# Fitting a nanobody to a Bacillus DnaD domain-containing protein

The target is a DnaD domain-containing protein from Bacillus: MEKLEEYICTLSSKGFKLGEEAIGFIYFGKEMTSAPDWIANIAIECTLKAQRRFDGGFYVSLLETLMNNKVSSRKEAYYLMKEYGIQVS

The starting nanobody, numbered sequentially rather than by an antibody scheme, is: DVQLVESGGGLVQPGGSLRLSCAASGFTSSIDYMGWFRQAPGKEREFIGSIEVGSGKTFYAVSEKGRFTISRDNSKNTLYLQMNSLRPEDTAVYYCAAGLRGGPHGREGYWGQGTLVTVSS

The two are predicted to dock like this:
């Protein structure tokens, strides 16, 4: 699975350049929820698609949702996001 | 050596207000973010909001409806949570958290011990 640092670089290469403030908050939220990188990456992706911008509160809410439901795969995570009304694709 | 100490919790009636404080000490690296979480009996820990220390910009949980305000006193290295219009559902242990500026592979996170807020008639 892609590491968080690699995913942030991928976003930048696609034109989604996150500022230092957003990157700092991404790591803070990940650490505080004990989320692995792949869950953080999904939370970031879903936040950007749903909000059209990075929204830290939305990001942490998604992290909490994914962790509390103990998702074990990317497929399961996206399914859960759809159930919570998050339209990611 | 590194400490986050919450205070200001207690018993309050519905509709009341409380101001929580979190004093940070012993940090050798700059704190990037500070934030508030809570855990009600039998529930998972829940994000309330945070502040970026440098800019003062705040972020609130999606579920937050504007009753809580986060602020920070840079001169005292103290984080505050102003809670208004309190409801029984706000009864929880409130935790302060801090994220340090770290190397390229992430940041260290720290938790306080918590302060109990009980909202009851």
């Amino acid at each position: 699975m892609e590491k968080l640092e690699e995913y942030i670089c991928t976003l930048s290469s696609k034109g989604f350049k996150l500022g230092e403030e957003a990157i700092g908050f991404i790591y803070f939220g990940k650490e505080m929820t004990s989320a692995p990188d792949w869950i953080a990456n999904i939370a970031i992706e879903c936040t950007l698609k749903a909000q059209r911008r990075f929204d830290g509160g939305f990001y942490v809410s998604l992290l909490e949702t994914l962790m509390n439901n103990k998702v074990s795969s990317r497929k399961e995570a996206y399914y859960l996001m759809k159930e919570y009304g998050i339209q990611v694709s | 050596d590194v400490q986050l100490v919450e205070s200001g919790g207690g018993l309050v009636q519905p509709g009341g207000s409380l101001r929580l404080s979190c004093a940070a000490s012993g940090f050798t690296s700059s704190i990037d973010y500070m934030g508030w979480f809570r855990q009600a009996p039998g529930k998972e820990r829940e994000f309330i909001g945070s502040i970026e220390v440098g800019s003062g910009k705040t972020f609130y949980a999606v579920s937050e409806k504007g009753r809580f305000t986060i602020s920070r006193d840079n001169s005292k290295n103290t984080l505050y949570l102003q809670m208004n219009s309190l409801r029984p559902e706000d009864t929880a242990v409130y935790y302060c958290a801090a994220g340090l500026r770290g190397g390229p592979h992430g940041r260290e996170g720290y938790w306080g011990q918590g302060t109990l807020v009980t909202v009851s008639s």

Every structure and outcome here is computed, and none comes from a measurement.

## The three binding loops

What happens with arginine in place of Gly109, in the binder's CDR3? The variant is predicted to bind worse than the starting design, our first reference. Gly109 only grazes the target's Glu31 and Met32, and with arginine the binder cannot be placed reliably. The nearby glutamate might seem to invite a positive charge, but there may be no room for the side chain.

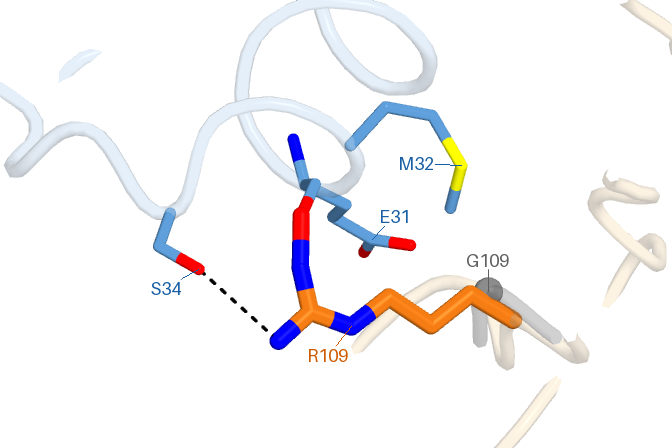
Arginine (orange) in place of Gly109 (gray), with the target's Glu31, Met32 and Ser34 in blue. Only one of the repeated predictions is pictured each time, with dashes for its possible hydrogen bonds; the text follows the consensus of the predictions, so the two can differ.

How does leucine fare in place of Tyr33, in CDR1? It ranks worse. The tyrosine lies against the target's Gly24, Phe25 and Phe28 and hydrogen-bonds to the backbone of Glu21. Leucine's shape may suit this surface poorly, though its modelled complex is too uncertain to show the cause.

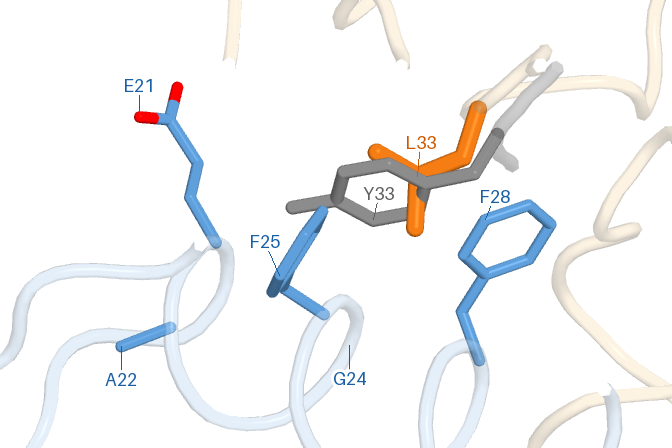
Leucine in place of Tyr33, with the target's Glu21, Gly24, Phe25 and Phe28.

What about aspartate in place of Ser50, in CDR2? By the model, this variant is less likely to bind. Serine lightly touches the target's Phe25 and Phe28, while aspartate yields no dependable complex. Burying a charge beside two aromatic rings is probably costly.

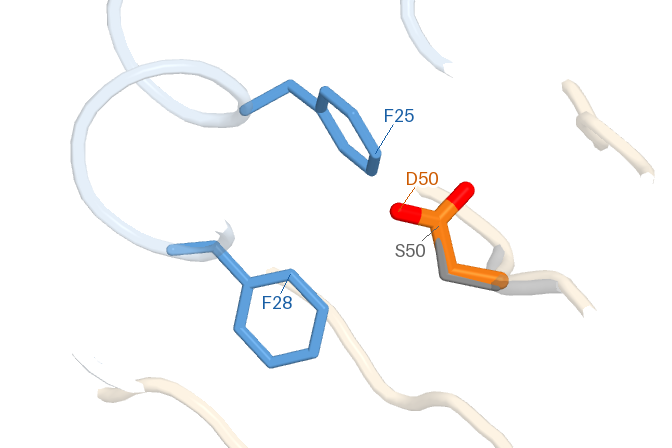
Aspartate in place of Ser50, overlaid on the reference pose, with the target's Phe25 and Phe28.

And with uncharged threonine in place of Ser50? This too ranks worse, with no clear binding arrangement. Threonine keeps the hydroxyl and adds only a methyl group, which suggests that space beside the two target rings is also tight.

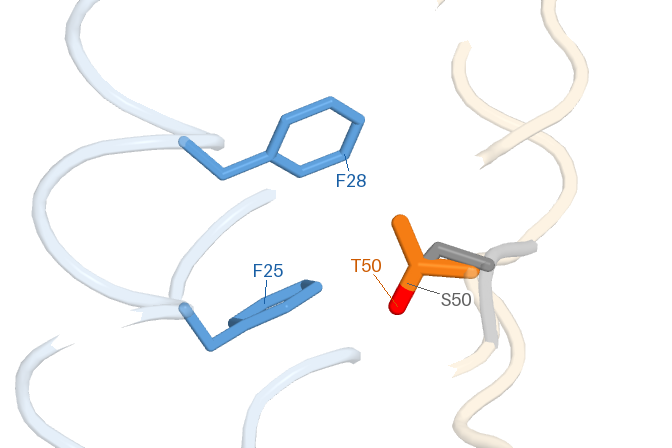
Threonine in place of Ser50, overlaid on the reference pose, with the target's Phe25 and Phe28.

What does tyrosine do in place of Arg107, in CDR3? The design is predicted to bind far better and becomes the reference. Arginine rests against the target's Tyr27, whereas tyrosine also reaches Phe28 and Glu31. A flat, rigid ring plausibly covers this aromatic patch more fully than a flexible, charged chain can.

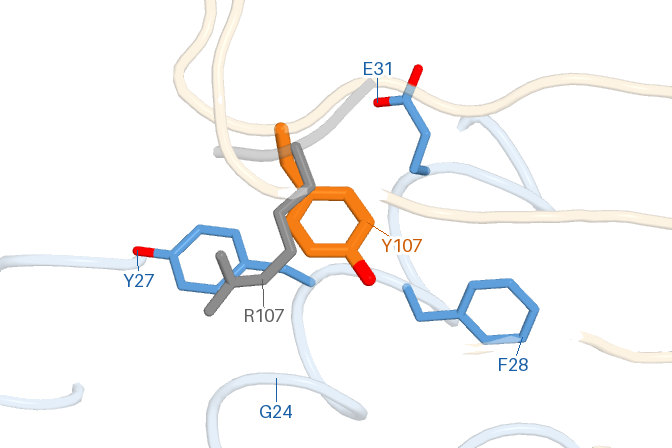
Tyrosine in place of Arg107, with the target's Gly24, Tyr27, Phe28 and Glu31.

## The two ends of CDR3

With Tyr107 carried forward, how does lysine fare in place of Gly109? It ranks far worse. Glycine's light contact with the target's Glu31 and Met32 gives way to a complex the model cannot settle. As with arginine, crowding seems to outweigh any attraction between charges.

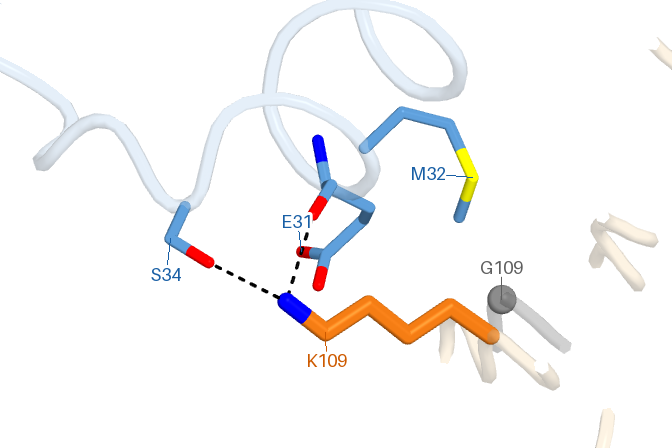
Lysine in place of Gly109, with the target's Glu31, Met32 and Ser34.

One residue along, what follows from tryptophan in place of Tyr110? Predicted binding is far worse. Both rings only brush the target's Met32, so the contacts do not explain the loss.

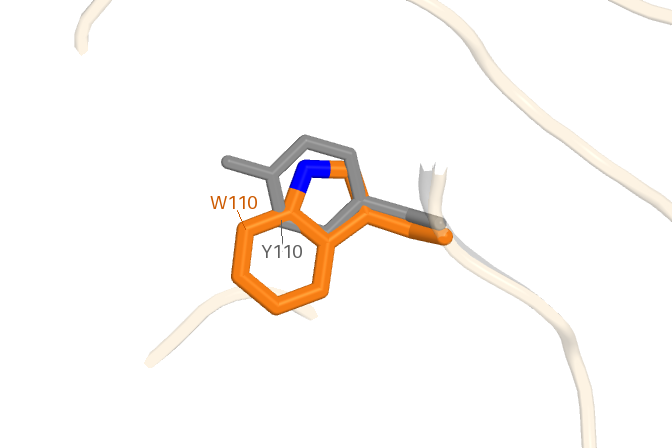
Tryptophan in place of Tyr110, with no target residue near enough to be drawn.

At the start of the loop, what about tryptophan in place of Ala97? The model finds this variant far less likely to bind. Alanine's methyl group sits against the target's Met32, and no trustworthy complex emerges with tryptophan. Its double ring probably overfills the space.

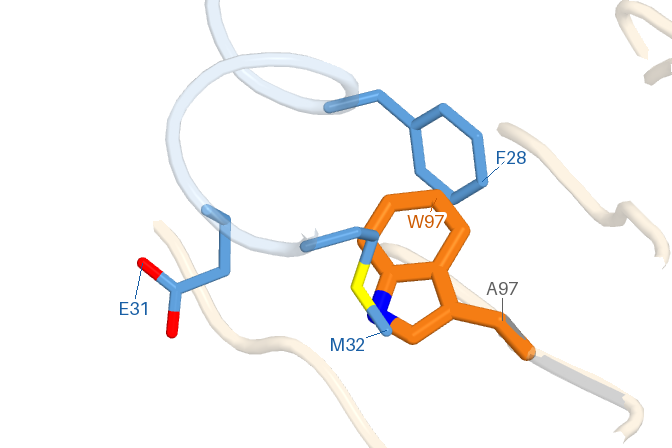
Tryptophan in place of Ala97, overlaid on the reference pose, with the target's Phe28, Glu31 and Met32.

## Along the target helix from Glu21 to Met32

Back in CDR1, how does valine fare in place of Tyr33? It ranks better, and this design becomes the reference. Valine gives up the hydrogen bond to the target's Glu21 and the contact with Gly24, but stays against Phe25 and Phe28. Elsewhere, the binder's Phe37 now meets target Phe28, and its Ser55 meets target Glu21.

A compact side chain may let the surfaces settle together. Leucine was tested before Tyr107 was present, however, so the contrast between the two mutations need not reflect shape alone.

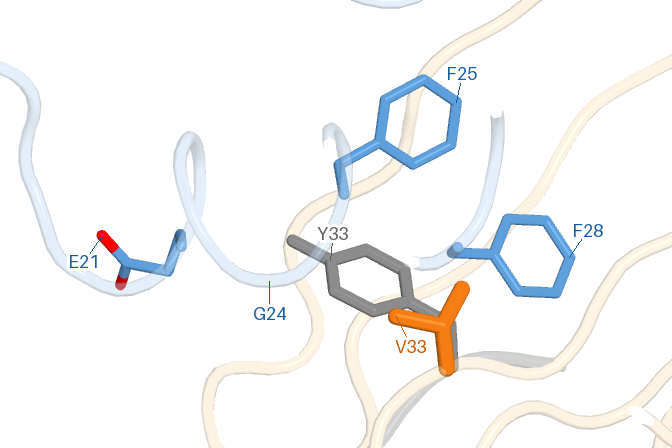
Valine in place of Tyr33, with the target's Glu21, Gly24, Phe25 and Phe28.

What comes of aspartate in place of Glu108, in CDR3? The ranking is about the same, and the reference stands. Either acid only skims the target's Glu31, so shortening the side chain appears to alter little.

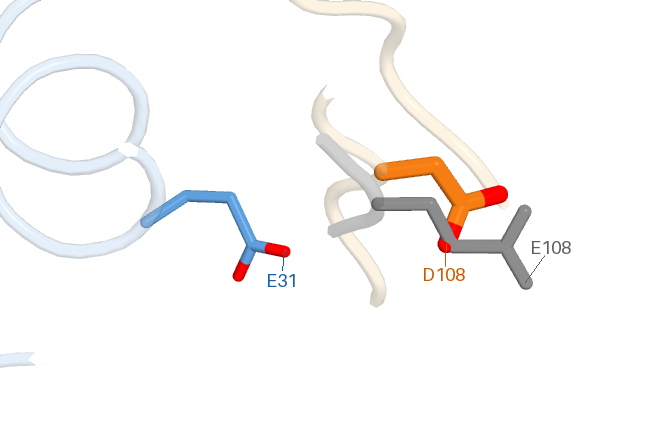
Aspartate in place of Glu108, with the target's Glu31.

Now that Val33 and Tyr107 are present, how does aspartate fare in place of Ser50? It is predicted to bind far worse. Serine still lies at the edge of the target's Phe25 and Phe28, and aspartate again leaves the binder's placement uncertain. The mismatch seems to be local, since it persists in both backgrounds.

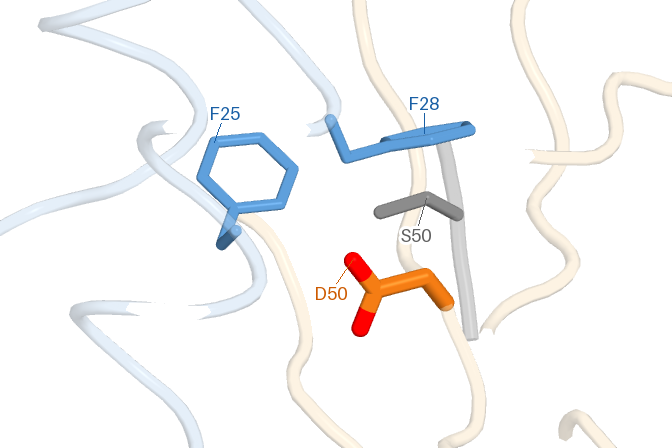
Aspartate in place of Ser50, with the target's Phe25 and Phe28.

What if leucine stands in place of Ala97? This step ranks far worse. In the current reference, alanine nestles against the target's Phe28 and Met32, while leucine gives no reliable complex. A hydrophobic group suits those neighbours chemically, so size is the likelier problem.

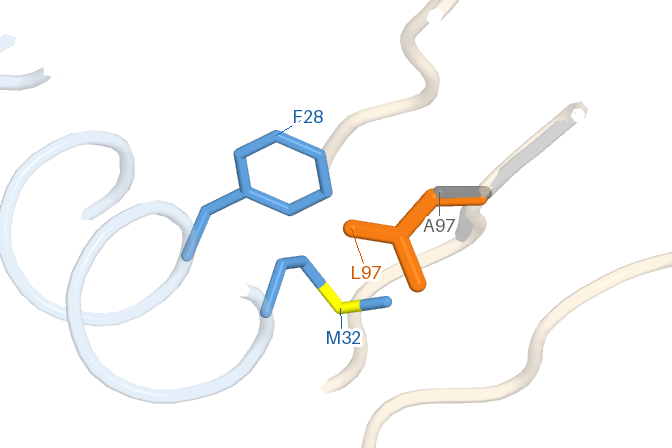
Leucine in place of Ala97, overlaid on the reference pose, with the target's Phe28 and Met32.

How does the design respond to serine in place of Gly109? It is far less likely to bind, by the model. Serine keeps a faint contact with the target's Met32 but not Glu31, and the binder shifts. Its Phe47 leaves target Phe25, its Ser55 leaves target Glu21, and its Arg101 loses a salt bridge to target Glu20. Since even a small side chain has this effect, the position probably needs glycine's minimal size or backbone freedom.

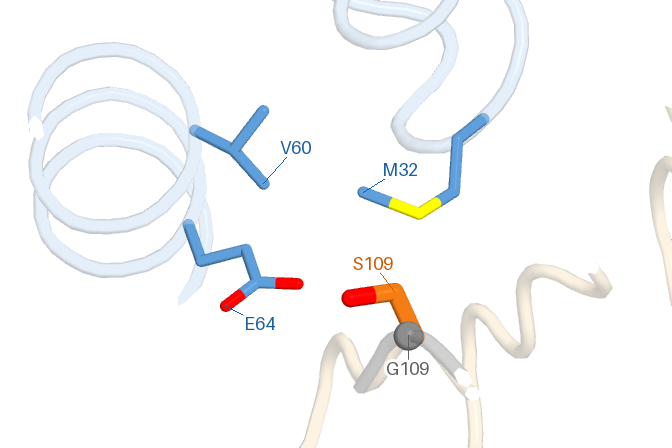
Serine in place of Gly109, with the reference binder overlaid on the variant's pose and the target's Met32, Val60 and Glu64 drawn.

With Val33 present, what does tryptophan do in place of Ala97? It again ranks far worse. Alanine's fit against the target's Phe28 and Met32 is replaced by an unresolved arrangement, consistent with a space too small for a bulky group.

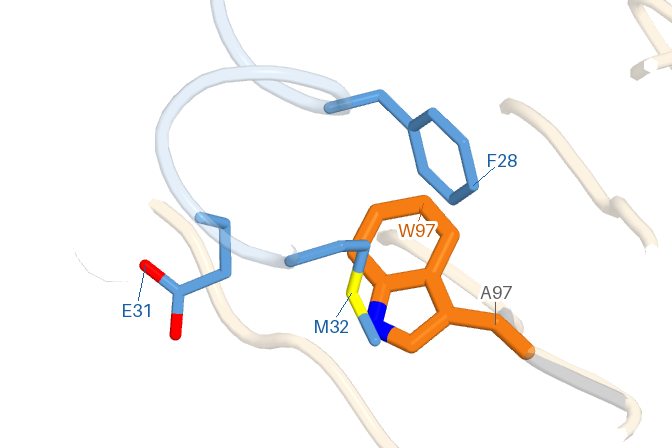
Tryptophan in place of Ala97, overlaid on the reference pose, with the target's Phe28, Glu31 and Met32.

What about reversing a charge, with lysine in place of Glu108? Predicted binding is essentially unchanged, so glutamate stays. Lysine, like glutamate, hardly reaches the target's Glu31. Opposite charges presumably gain little when their contact is so marginal.

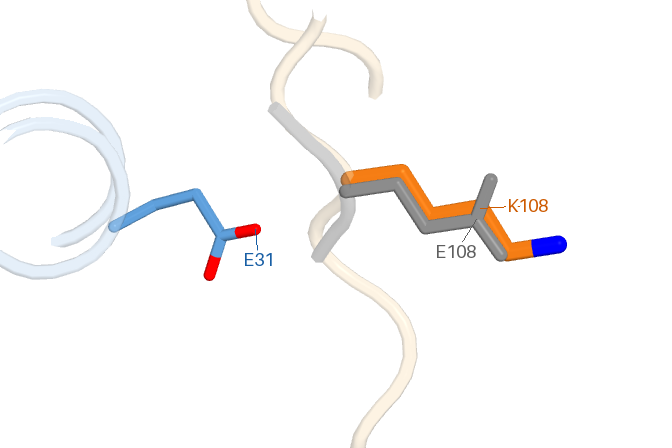
Lysine in place of Glu108, with the target's Glu31.

## The end of CDR2

What happens with serine in place of Phe59? The variant is predicted to bind better and becomes the reference. Phenylalanine lies against the target's Phe25 and Gly56, whereas serine just grazes Gly57. The binder's Glu52 gains contact with target Phe25, but its Phe37, Phe47 and Ser55 lose their packing against target Phe28, Phe25 and Glu21, respectively. Removing the ring may ease crowding, though the contacts alone do not account for the gain.

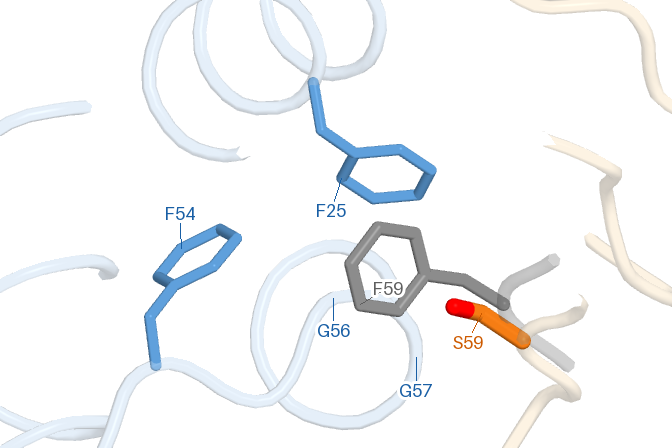
Serine in place of Phe59, with the target's Phe25, Phe54, Gly56 and Gly57.

## The whole interface

The best design carries Val33, Ser59 and Tyr107, ranks far better than the start, and has a confidently predicted interface: DVQLVESGGGLVQPGGSLRLSCAASGFTSSIDVMGWFRQAPGKEREFIGSIEVGSGKTSYAVSEKGRFTISRDNSKNTLYLQMNSLRPEDTAVYYCAAGLRGGPHGYEGYWGQGTLVTVSS

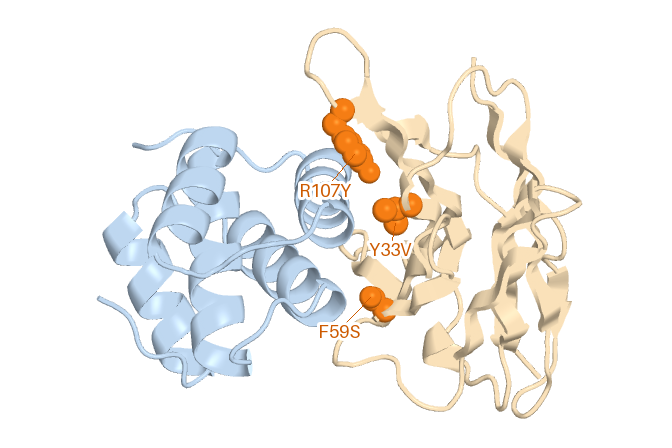
The final complex, with the target pale blue, the binder pale orange and the mutated side chains Val33, Ser59 and Tyr107 as orange spheres.

What, then, does this target want? The predictions favor a close fit to its aromatic helix face. Tyrosine at binder position 107, the source of the largest gain, covers the target's Gly24, Tyr27 and Phe28, while a compact valine at 33 meets Phe25 and Phe28. Small residues are favored around them: serine at 50 and 59, alanine at 97 and glycine at 109.

The modelled interface also draws on positions these steps leave untested. In the binder's framework, Phe37 and Trp111 lie against target Met32, Phe47 meets target Val60 and makes a backbone hydrogen bond to Glu64, and Val62 touches target Phe58 and Ser61. In its loops, Arg101 forms a salt bridge with target Glu20, and Ser55 hydrogen-bonds to target Glu21.

Binder position 108 tolerates either charge. The predictions argue against bulk at 97, aspartate or threonine at 50, tryptophan at 110, and even a small side chain at 109.